Shaping an antibody Fv against a Burkholderia DUF1488 protein

The target is a DUF1488 domain-containing protein from Burkholderia, possibly a single domain of it: MDAAELQPRVAPDGQSITFVLSSSGRNIDCRVAREVLEQHFWVQPDATETRILRAFADGRGRIVAMAERKMLSHGGERVVLTMDDFSNRR

Its site combines a largely helical stretch from Thr48 to Arg60, rich in charged residues, with Trp42 and the N-terminal region around Gln7 and Pro8 in the numbering of that sequence.

The starting Fv, numbered sequentially along each chain, is: VH: QITLKESGPTLVKPTQTLTLTCSFSGFSLNNVYIELGWIRQPPGKALEWLALIDADDDKYHTTSLKTRLTISKDTSKNQVVLTMTNMDPVDTATYYCARNYLLASVGQFGYDIWGQGTTVTVSS VL: ELVLTQPPSVSAAPGQKVTISCSGSSSNIGRISVSWYQQLPGTAPKLLIYDNSKRPSGIPDRFSGSKSGTSATLGITGLQTGDEADYYCGTWDPSLDVQVFGGGTELTVL

This is the structural model for those sequences.
């Protein structure tokens, strides 16, 4: 799977960003809710797809770290990040 | 193969408007993972970022020059155009266009492909 | 006044190690990925490091990057005369909604 196939994508309904977390030869499908980017990563509600993708790229370190933490605590093949995952500690 | 080339006048008089064109090949500005920007460098001085434009026609400009800069694109010609009004001798610099490409596996913004630059002198 | 601050120059002998610092703020380096650029004399800049520490294809592993707090560091080991260049850090600043570069660091190999 090359880098182009691993690109983050805005979901068809525009309400989440899908991405792939690679760990020890496994690919884990992940999703982060758009409202997380709006509240924590400087995305306006009317932002374009490219602006959303830039915000994801800029905040990738935090998003991936949270996805890894949630994967370890819940297990499974899919990780879904929501506002609850980011709402603690201002 | 990917190329970027800047074109425009090499000499401009004070108060005139500078128009620079970046002609590119090997990629499309309809790609949501690609942005094209302009960076300048006065002789012997640091890089100064000026502006960028993305696939959705979002535009960003450096704060200090925002009222003097316009950036636009023509995706059918594979061109991006920078216009800078009211040129002054302090605007003498080499002007670069550069591509920023977002890759999922890397999660970064950085200018990975640069043109060779065009030197613009502002003098009477 | 530069948003990102770098030492104006560093020097070392061939084979030695140097580090170049880049100081920013909580609004930029503290939250956003840092990139580094190499500009050889008379040439356009080239991307050297992205996402704080990752290297594009073709960049040798003697170039390294790191970030701690609001500062980033470029490391170069096994210094070669071909490494003489200006080095710039860069990042996005979402509080200003702009790209920013440091003032650059001139590396001399003696």
């Amino acid at each position: 799977m090359d880098a182009a196939e691993l690109q983050p994508r805005v979901a068809p309904d525009g309400q989440s960003i899908t991405f792939v977390l690679s760990s020890s030869g496994r690919n884990i499908d992940c999703r982060v809710a758009r409202e997380v980017l709006e509240q924590h990563f400087w995305v306006q509600p009317d932002a374009t797809e490219t602006r959303i993708l830039r915000a994801f790229a800029d905040g990738r370190g935090r998003i991936v770290a949270m996805a890894e933490r949630k994967m370890l605590s819940h297990g499974g093949e899919r990780v879904v990040l929501t506002m609850d995952d980011f709402s603690n500690r201002r | 193969q990917i190329t970027l080339k800047e074109s425009g006048p090499t000499l401009v008089k004070p108060t005139q408007t500078l128009t620079l064109t970046c002609s590119f090949s090997g990629f499309s500005l309809n790609n949501v993972y690609i942005e094209l920007g302009w960076i300048r460098q006065p002789p012997g001085k640091a890089l100064e970022w000026l502006a960028l434009i993305d696939a959705d026609d979002d535009k960003y400009h450096t704060t200090s020059l925002k009222t003097r800069l316009t950036i636009s694109k023509d995706t059918s010609k594979n061109q991006v155009v920078l216009t800078m009004t009211n040129m002054d001798p302090v605007d003498t610099a080499t002007y670069y266009c550069a591509r920023n490409y977002l890759l999922a596996s890397v999660g970064q913004f950085g200018y990975d492909i640069w043109g060779q630059g065009t030197t613009v002198t502002v003098s009477s | 006044e530069l948003v990102l601050t770098q030492p104006p120059s560093v020097s070392a002998a061939p084979g030695q190690k140097v580090t170049i610092s880049c100081s920013g703020s909580s609004s930029n380096i503290g939250r956003i990925s840092v990139s580094w650029y190499q500009q050889l004399p008379g040439t356009a800049p080239k991307l050297l490091i992205y996402d704080n520490s990752k290297r594009p294809s073709g960049i040798p592993d003697r170039f390294s990057g790191s970030k701690s707090g609001t500062s980033a560091t470029l490391g170069i080991t096994g210094l070669q005369t071909g490494d003489e260049a200006d080095y710039y850090c860069g990042t996005w600043d979402p509080s200003l909604d702009v790209q920013v570069f440091g003032g650059g660091t001139e590396l001399t190999v003696l």

Every structure and outcome here is computed, not measured, with effects reflecting how a prediction rates the interface. Each mutant is built on and compared with the reference, the best design so far.

Problem: What does heavy-chain L103I do in CDR-H3?

Solution: The prediction is essentially unchanged, so the reference stays. Leucine and isoleucine both merely graze target Gln7, although heavy-chain Leu102 loses contact with target Leu53.

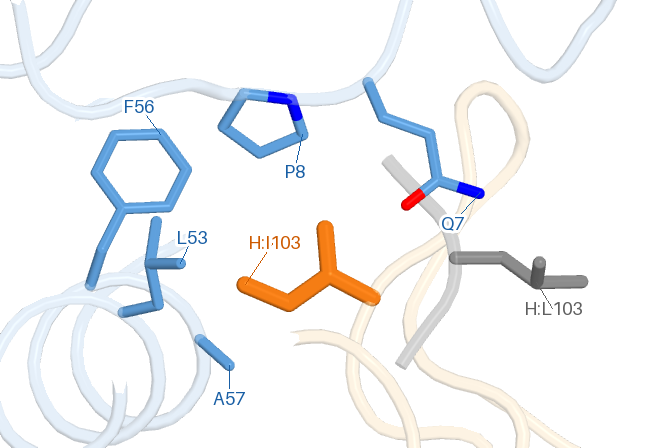
Heavy-chain L103I with target Gln7, Pro8 and Leu53, showing the old side chain gray, the new orange and the target blue. Each close-up shows one of several predicted models, with close polar atoms joined by dashes; some don't hold up in repeat predictions, and the text doesn't count them.

Problem: How does heavy-chain Y33M/Y101T/L103Q fare?

Solution: It is a predicted loss. In CDR-H1, Tyr33 lies against target Gln7 and Leu53 and hydrogen-bonds to the target's Pro8 backbone, while the other two original residues only brush Gln7. Losing Tyr33 is a plausible cause, but the mutant cannot be placed reliably.

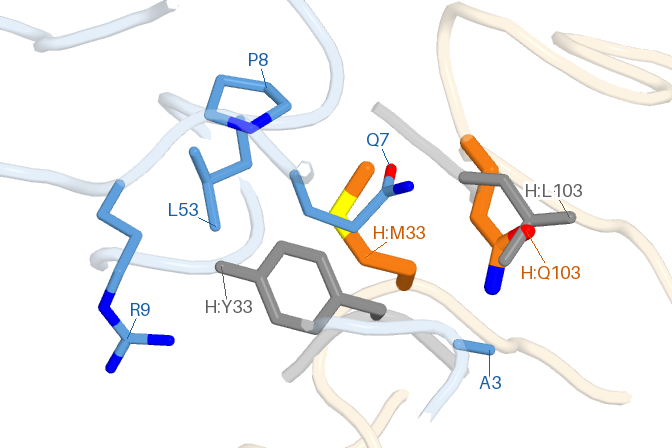
Heavy-chain Y33M/L103Q with target Gln7, Pro8 and Leu53.

Problem: What follows from heavy-chain Y60Q with light-chain W92N?

Solution: A predicted gain makes this the reference. Heavy-chain Gln60 hydrogen-bonds to target Arg54, giving up tyrosine's bond to target Arg51 and its packing against both arginines. In CDR-L3, Trp92 hardly engages the target, whereas the smaller Asn92 touches and hydrogen-bonds to target Asp58. That amide-to-carboxylate pairing may help, though neither swap is tested alone.

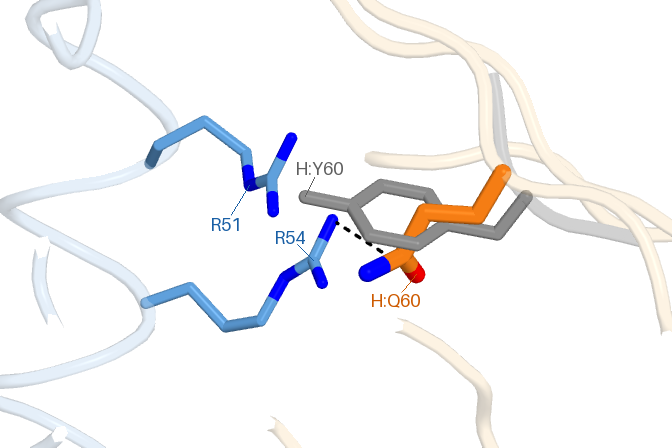
Heavy-chain Y60Q with target Arg51 and Arg54.

Problem: What happens with heavy-chain Y33A and light-chain P94S?

Solution: The predicted loss is large, and the binding arrangement becomes uncertain. Alanine lacks the ring and hydroxyl that heavy-chain Tyr33 offers target Gln7, Pro8 and Leu53, and serine replaces a proline resting on target Trp42. Either could matter.

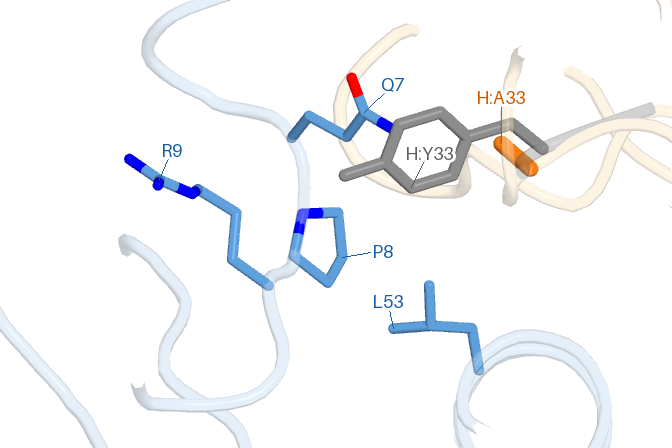
Heavy-chain Y33A with target Gln7, Pro8 and Leu53.

Problem: How does heavy-chain Q60Y/L103I/A104S compare?

Solution: It brings a predicted gain, and all three swaps carry forward. The restored Tyr60 packs against and hydrogen-bonds to target Arg51 and Arg54. Heavy-chain Ile103 extends leucine's contact with target Pro8 to Phe56 and Ala57, a nonpolar patch. Heavy-chain Ser104 bonds to target Asp2 where alanine has no steady partner, and heavy-chain Gln108 gains a bond to target Asp58. Since L103I alone is neutral in the starting design, any benefit from it may depend on context.

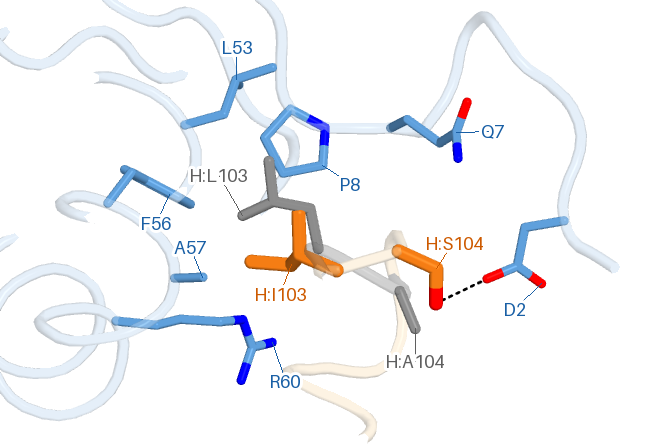
Heavy-chain L103I/A104S with target Asp2, Pro8, Phe56 and Ala57.

Problem: What does heavy-chain D54Q/Y60E do in CDR-H2?

Solution: It causes a large predicted loss. Heavy-chain Gln54 touches target Thr50 as aspartate does, while heavy-chain Glu60 forms salt bridges with target Arg51 and Arg54. Charge pairing may not replace tyrosine's packing, but the earlier Gln60 mutant does well without a ring, so the cost of burying a charge, or D54Q, may be responsible.

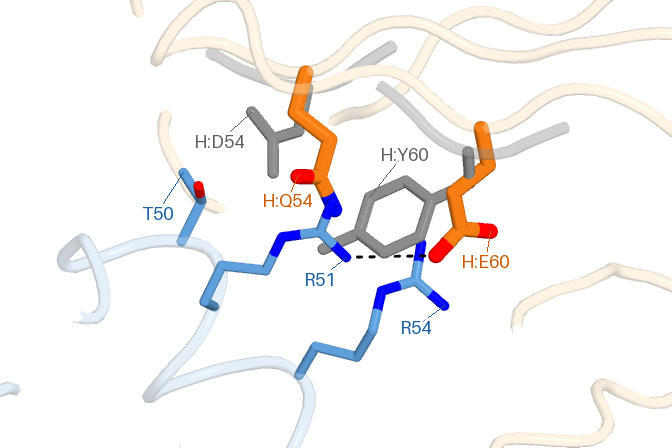
Heavy-chain D54Q/Y60E with target Thr50, Arg51 and Arg54.

Problem: What about heavy-chain D58L with light-chain I32P?

Solution: The prediction holds level, and neither swap is kept. Heavy-chain Leu58 still touches target Arg51 but drops aspartate's hydrogen bond to target Thr48. New bonds from heavy-chain Asp56 and Asp54 to target Thr48 and Thr50 may compensate. Light-chain Pro32 preserves the contact with target Asp58.

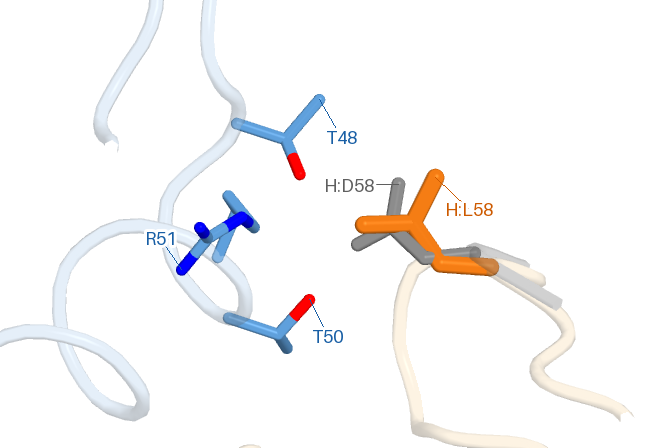
Heavy-chain D58L with target Thr48, Thr50 and Arg51.

Problem: How does heavy-chain V32N/G107R with light-chain S95L fare?

Solution: A large predicted loss results, with no dependable model of the complex. Polar asparagine replaces a valine lying against target Leu53, arginine replaces a glycine near target Arg60, and leucine replaces a serine skimming target Trp42. Lost hydrophobic contact and charge repulsion are both possible causes.

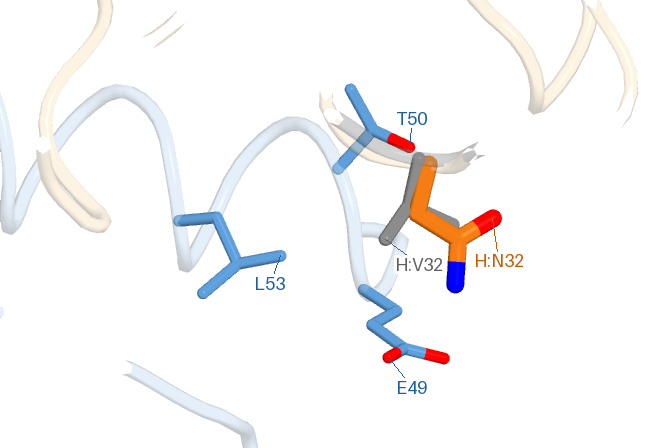
Heavy-chain V32N, laid onto the reference's pose, with target Glu49, Thr50 and Leu53.

Problem: What is the effect of heavy-chain Y101N?

Solution: This single swap gives a large predicted loss. In CDR-H3, Tyr101 hydrogen-bonds to target Gln7, while the shorter asparagine finds no lasting partner. Heavy-chain Tyr33, Asp58 and Tyr60 also lose contacts, suggesting that Tyr101 steadies the wider interface.

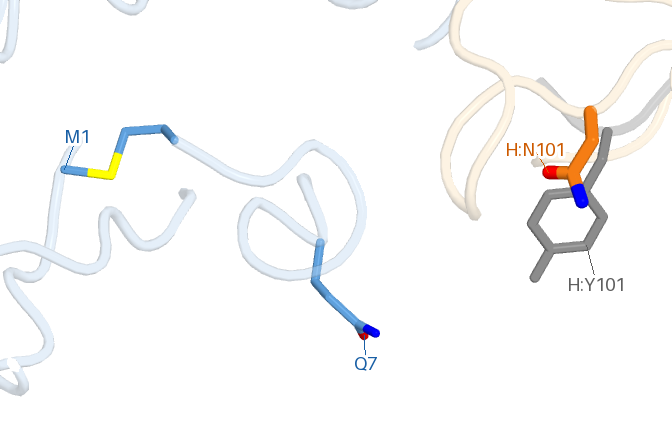
Heavy-chain Y101N with target Met1 and Gln7.

Problem: What comes of heavy-chain I103F/V106E?

Solution: The result is a predicted loss. Heavy-chain Phe103 adds contacts with target Gln7, Leu53 and Arg60, while heavy-chain Glu106 loses valine's faint touch on target Asp2 and Arg60. Hydrogen bonds from heavy-chain Tyr101 and Gln108 disappear, as does the salt bridge between light-chain Asp51 and target Arg60. Those polar contacts may outweigh the extra packing.

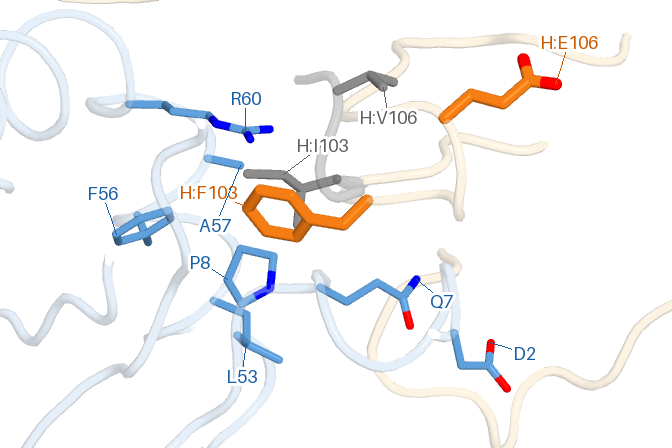
Heavy-chain I103F/V106E with target Gln7, Pro8, Phe56 and Arg60.

Problem: How does heavy-chain S105G with light-chain S95I compare?

Solution: It shows a predicted loss. Heavy-chain Ser105 hydrogen-bonds to target Asp2 and rests against target Leu6, whereas glycine makes only glancing contacts and may loosen the loop. Light-chain position 95 skims target Trp42 either way, so its share is unclear.

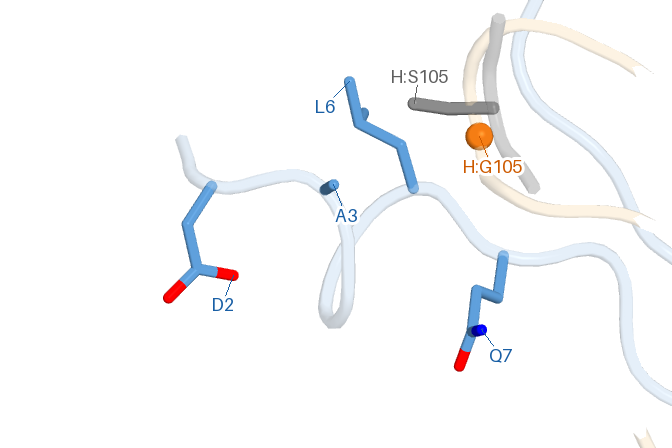
Heavy-chain S105G with target Asp2, Leu6 and Gln7.

Problem: What does heavy-chain S104R/Q108N do?

Solution: It produces a large predicted loss. Despite its complementary charge, heavy-chain Arg104 fails to replace serine's bond to target Asp2. Heavy-chain Asn108 retains glutamine's contacts with target Ala57 and Asp58. Heavy-chain Tyr60, Tyr101 and Leu102 lose contacts, perhaps because the altered loop shifts the fit.

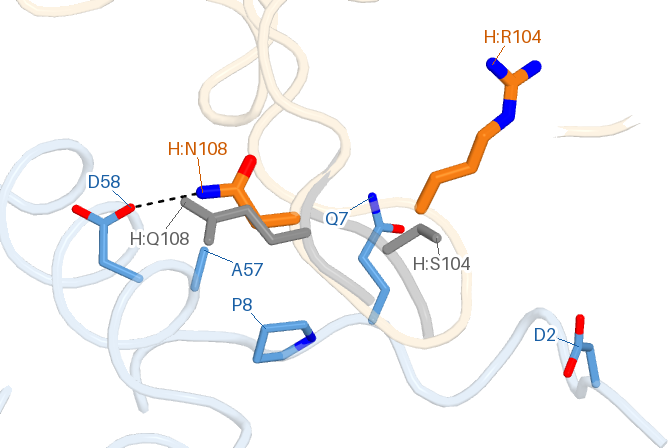
Heavy-chain S104R/Q108N with target Asp2, Ala57 and Asp58.

Problem: What happens with heavy-chain D58T/I103Y/V106Q?

Solution: The predicted loss is large. The swaps replace an aspartate bonded to target Thr48, an isoleucine on the nonpolar patch around target Pro8, and a peripheral valine. Tyrosine may be too bulky there, but without a trustworthy placement, contacts cannot settle the cause.

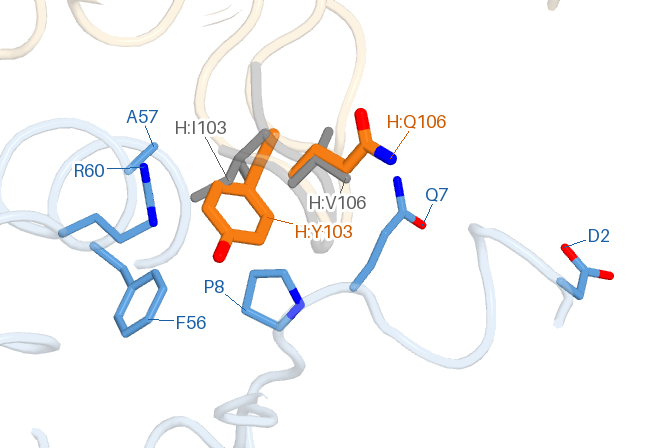
Heavy-chain I103Y/V106Q with target Pro8, Phe56, Ala57 and Arg60.

Problem: What about heavy-chain I103F/V106P with light-chain P94A?

Solution: The mutant suffers a large predicted loss, and its position on the target is unresolved. Phenylalanine adds bulk by target Pro8, proline may constrain CDR-H3, and alanine removes a ring touching target Trp42. Their effects cannot be separated.

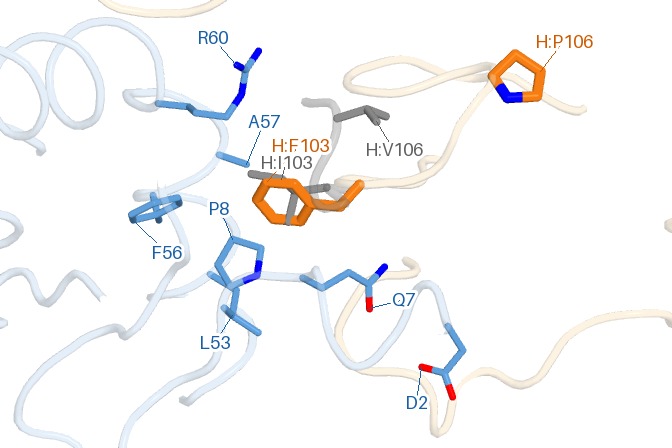
Heavy-chain I103F/V106P with target Pro8, Phe56, Ala57 and Arg60.

Problem: What does light-chain R31S do in CDR-L1?

Solution: It yields a predicted gain and becomes the reference. Light-chain Arg31 leans on target Trp42 but sits near target Arg62, another positive charge. The small, neutral serine only grazes target Asp58. Relief from repulsion probably outweighs the lost packing.

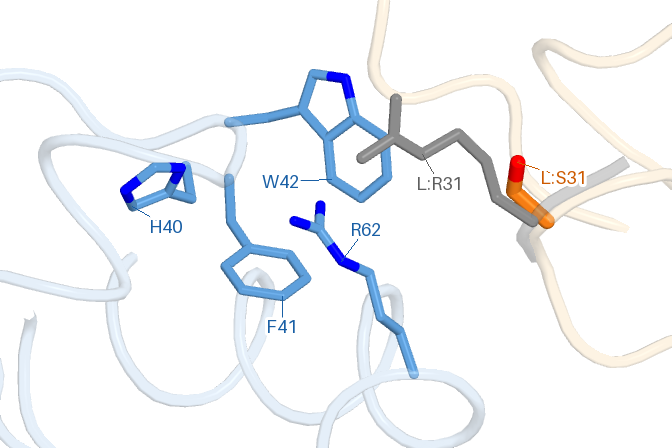
Light-chain R31S with target Trp42 and Arg62.

This last mutant is the best overall, carrying heavy-chain L103I/A104S and light-chain R31S/W92N. It shows a large predicted gain over the start, with an interface modelled at moderate confidence: VH: QITLKESGPTLVKPTQTLTLTCSFSGFSLNNVYIELGWIRQPPGKALEWLALIDADDDKYHTTSLKTRLTISKDTSKNQVVLTMTNMDPVDTATYYCARNYLISSVGQFGYDIWGQGTTVTVSS VL: ELVLTQPPSVSAAPGQKVTISCSGSSSNIGSISVSWYQQLPGTAPKLLIYDNSKRPSGIPDRFSGSKSGTSATLGITGLQTGDEADYYCGTNDPSLDVQVFGGGTELTVL

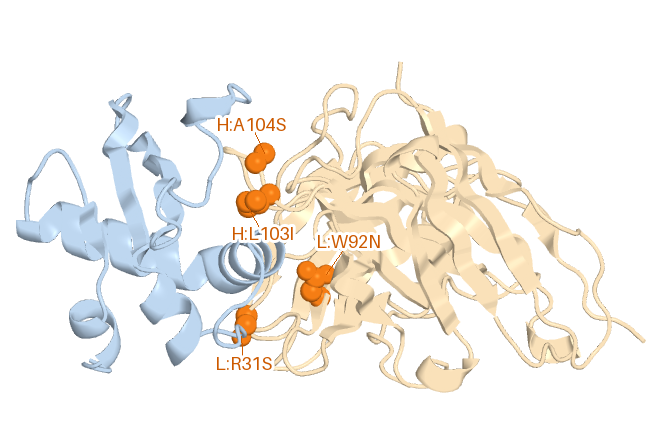
The final complex, with the target pale blue, the binder pale orange and side chains that differ from the start as orange spheres.

The predictions favor tyrosines at heavy-chain 33 and 101 to engage target Gln7 and Pro8, with the clearest evidence for Tyr101. They also favor aliphatic side chains at heavy-chain 32, 102 and 103 against target Leu53, Ala57 and Pro8, and small polar serines at heavy-chain 104 and 105 near the target's N-terminus.

Along the helix, the preferred model meets target Thr48 and Thr50 with CDR-H2 aspartates, and target Arg51 and Arg54 with heavy-chain Tyr60, heavy-chain Glu35 and light-chain Asp97. Amides at heavy-chain 108 and light-chain 92 bond to target Asp58, light-chain Asp51 pairs with target Arg60, and light-chain Pro94 covers target Trp42.

The predictions disfavor positive charge at light-chain 31, near target Arg62. More tentatively, because these swaps come in combination, they disfavor an aromatic ring at heavy-chain 103, arginine at heavy-chain 104 or 107, and glutamate at heavy-chain 60.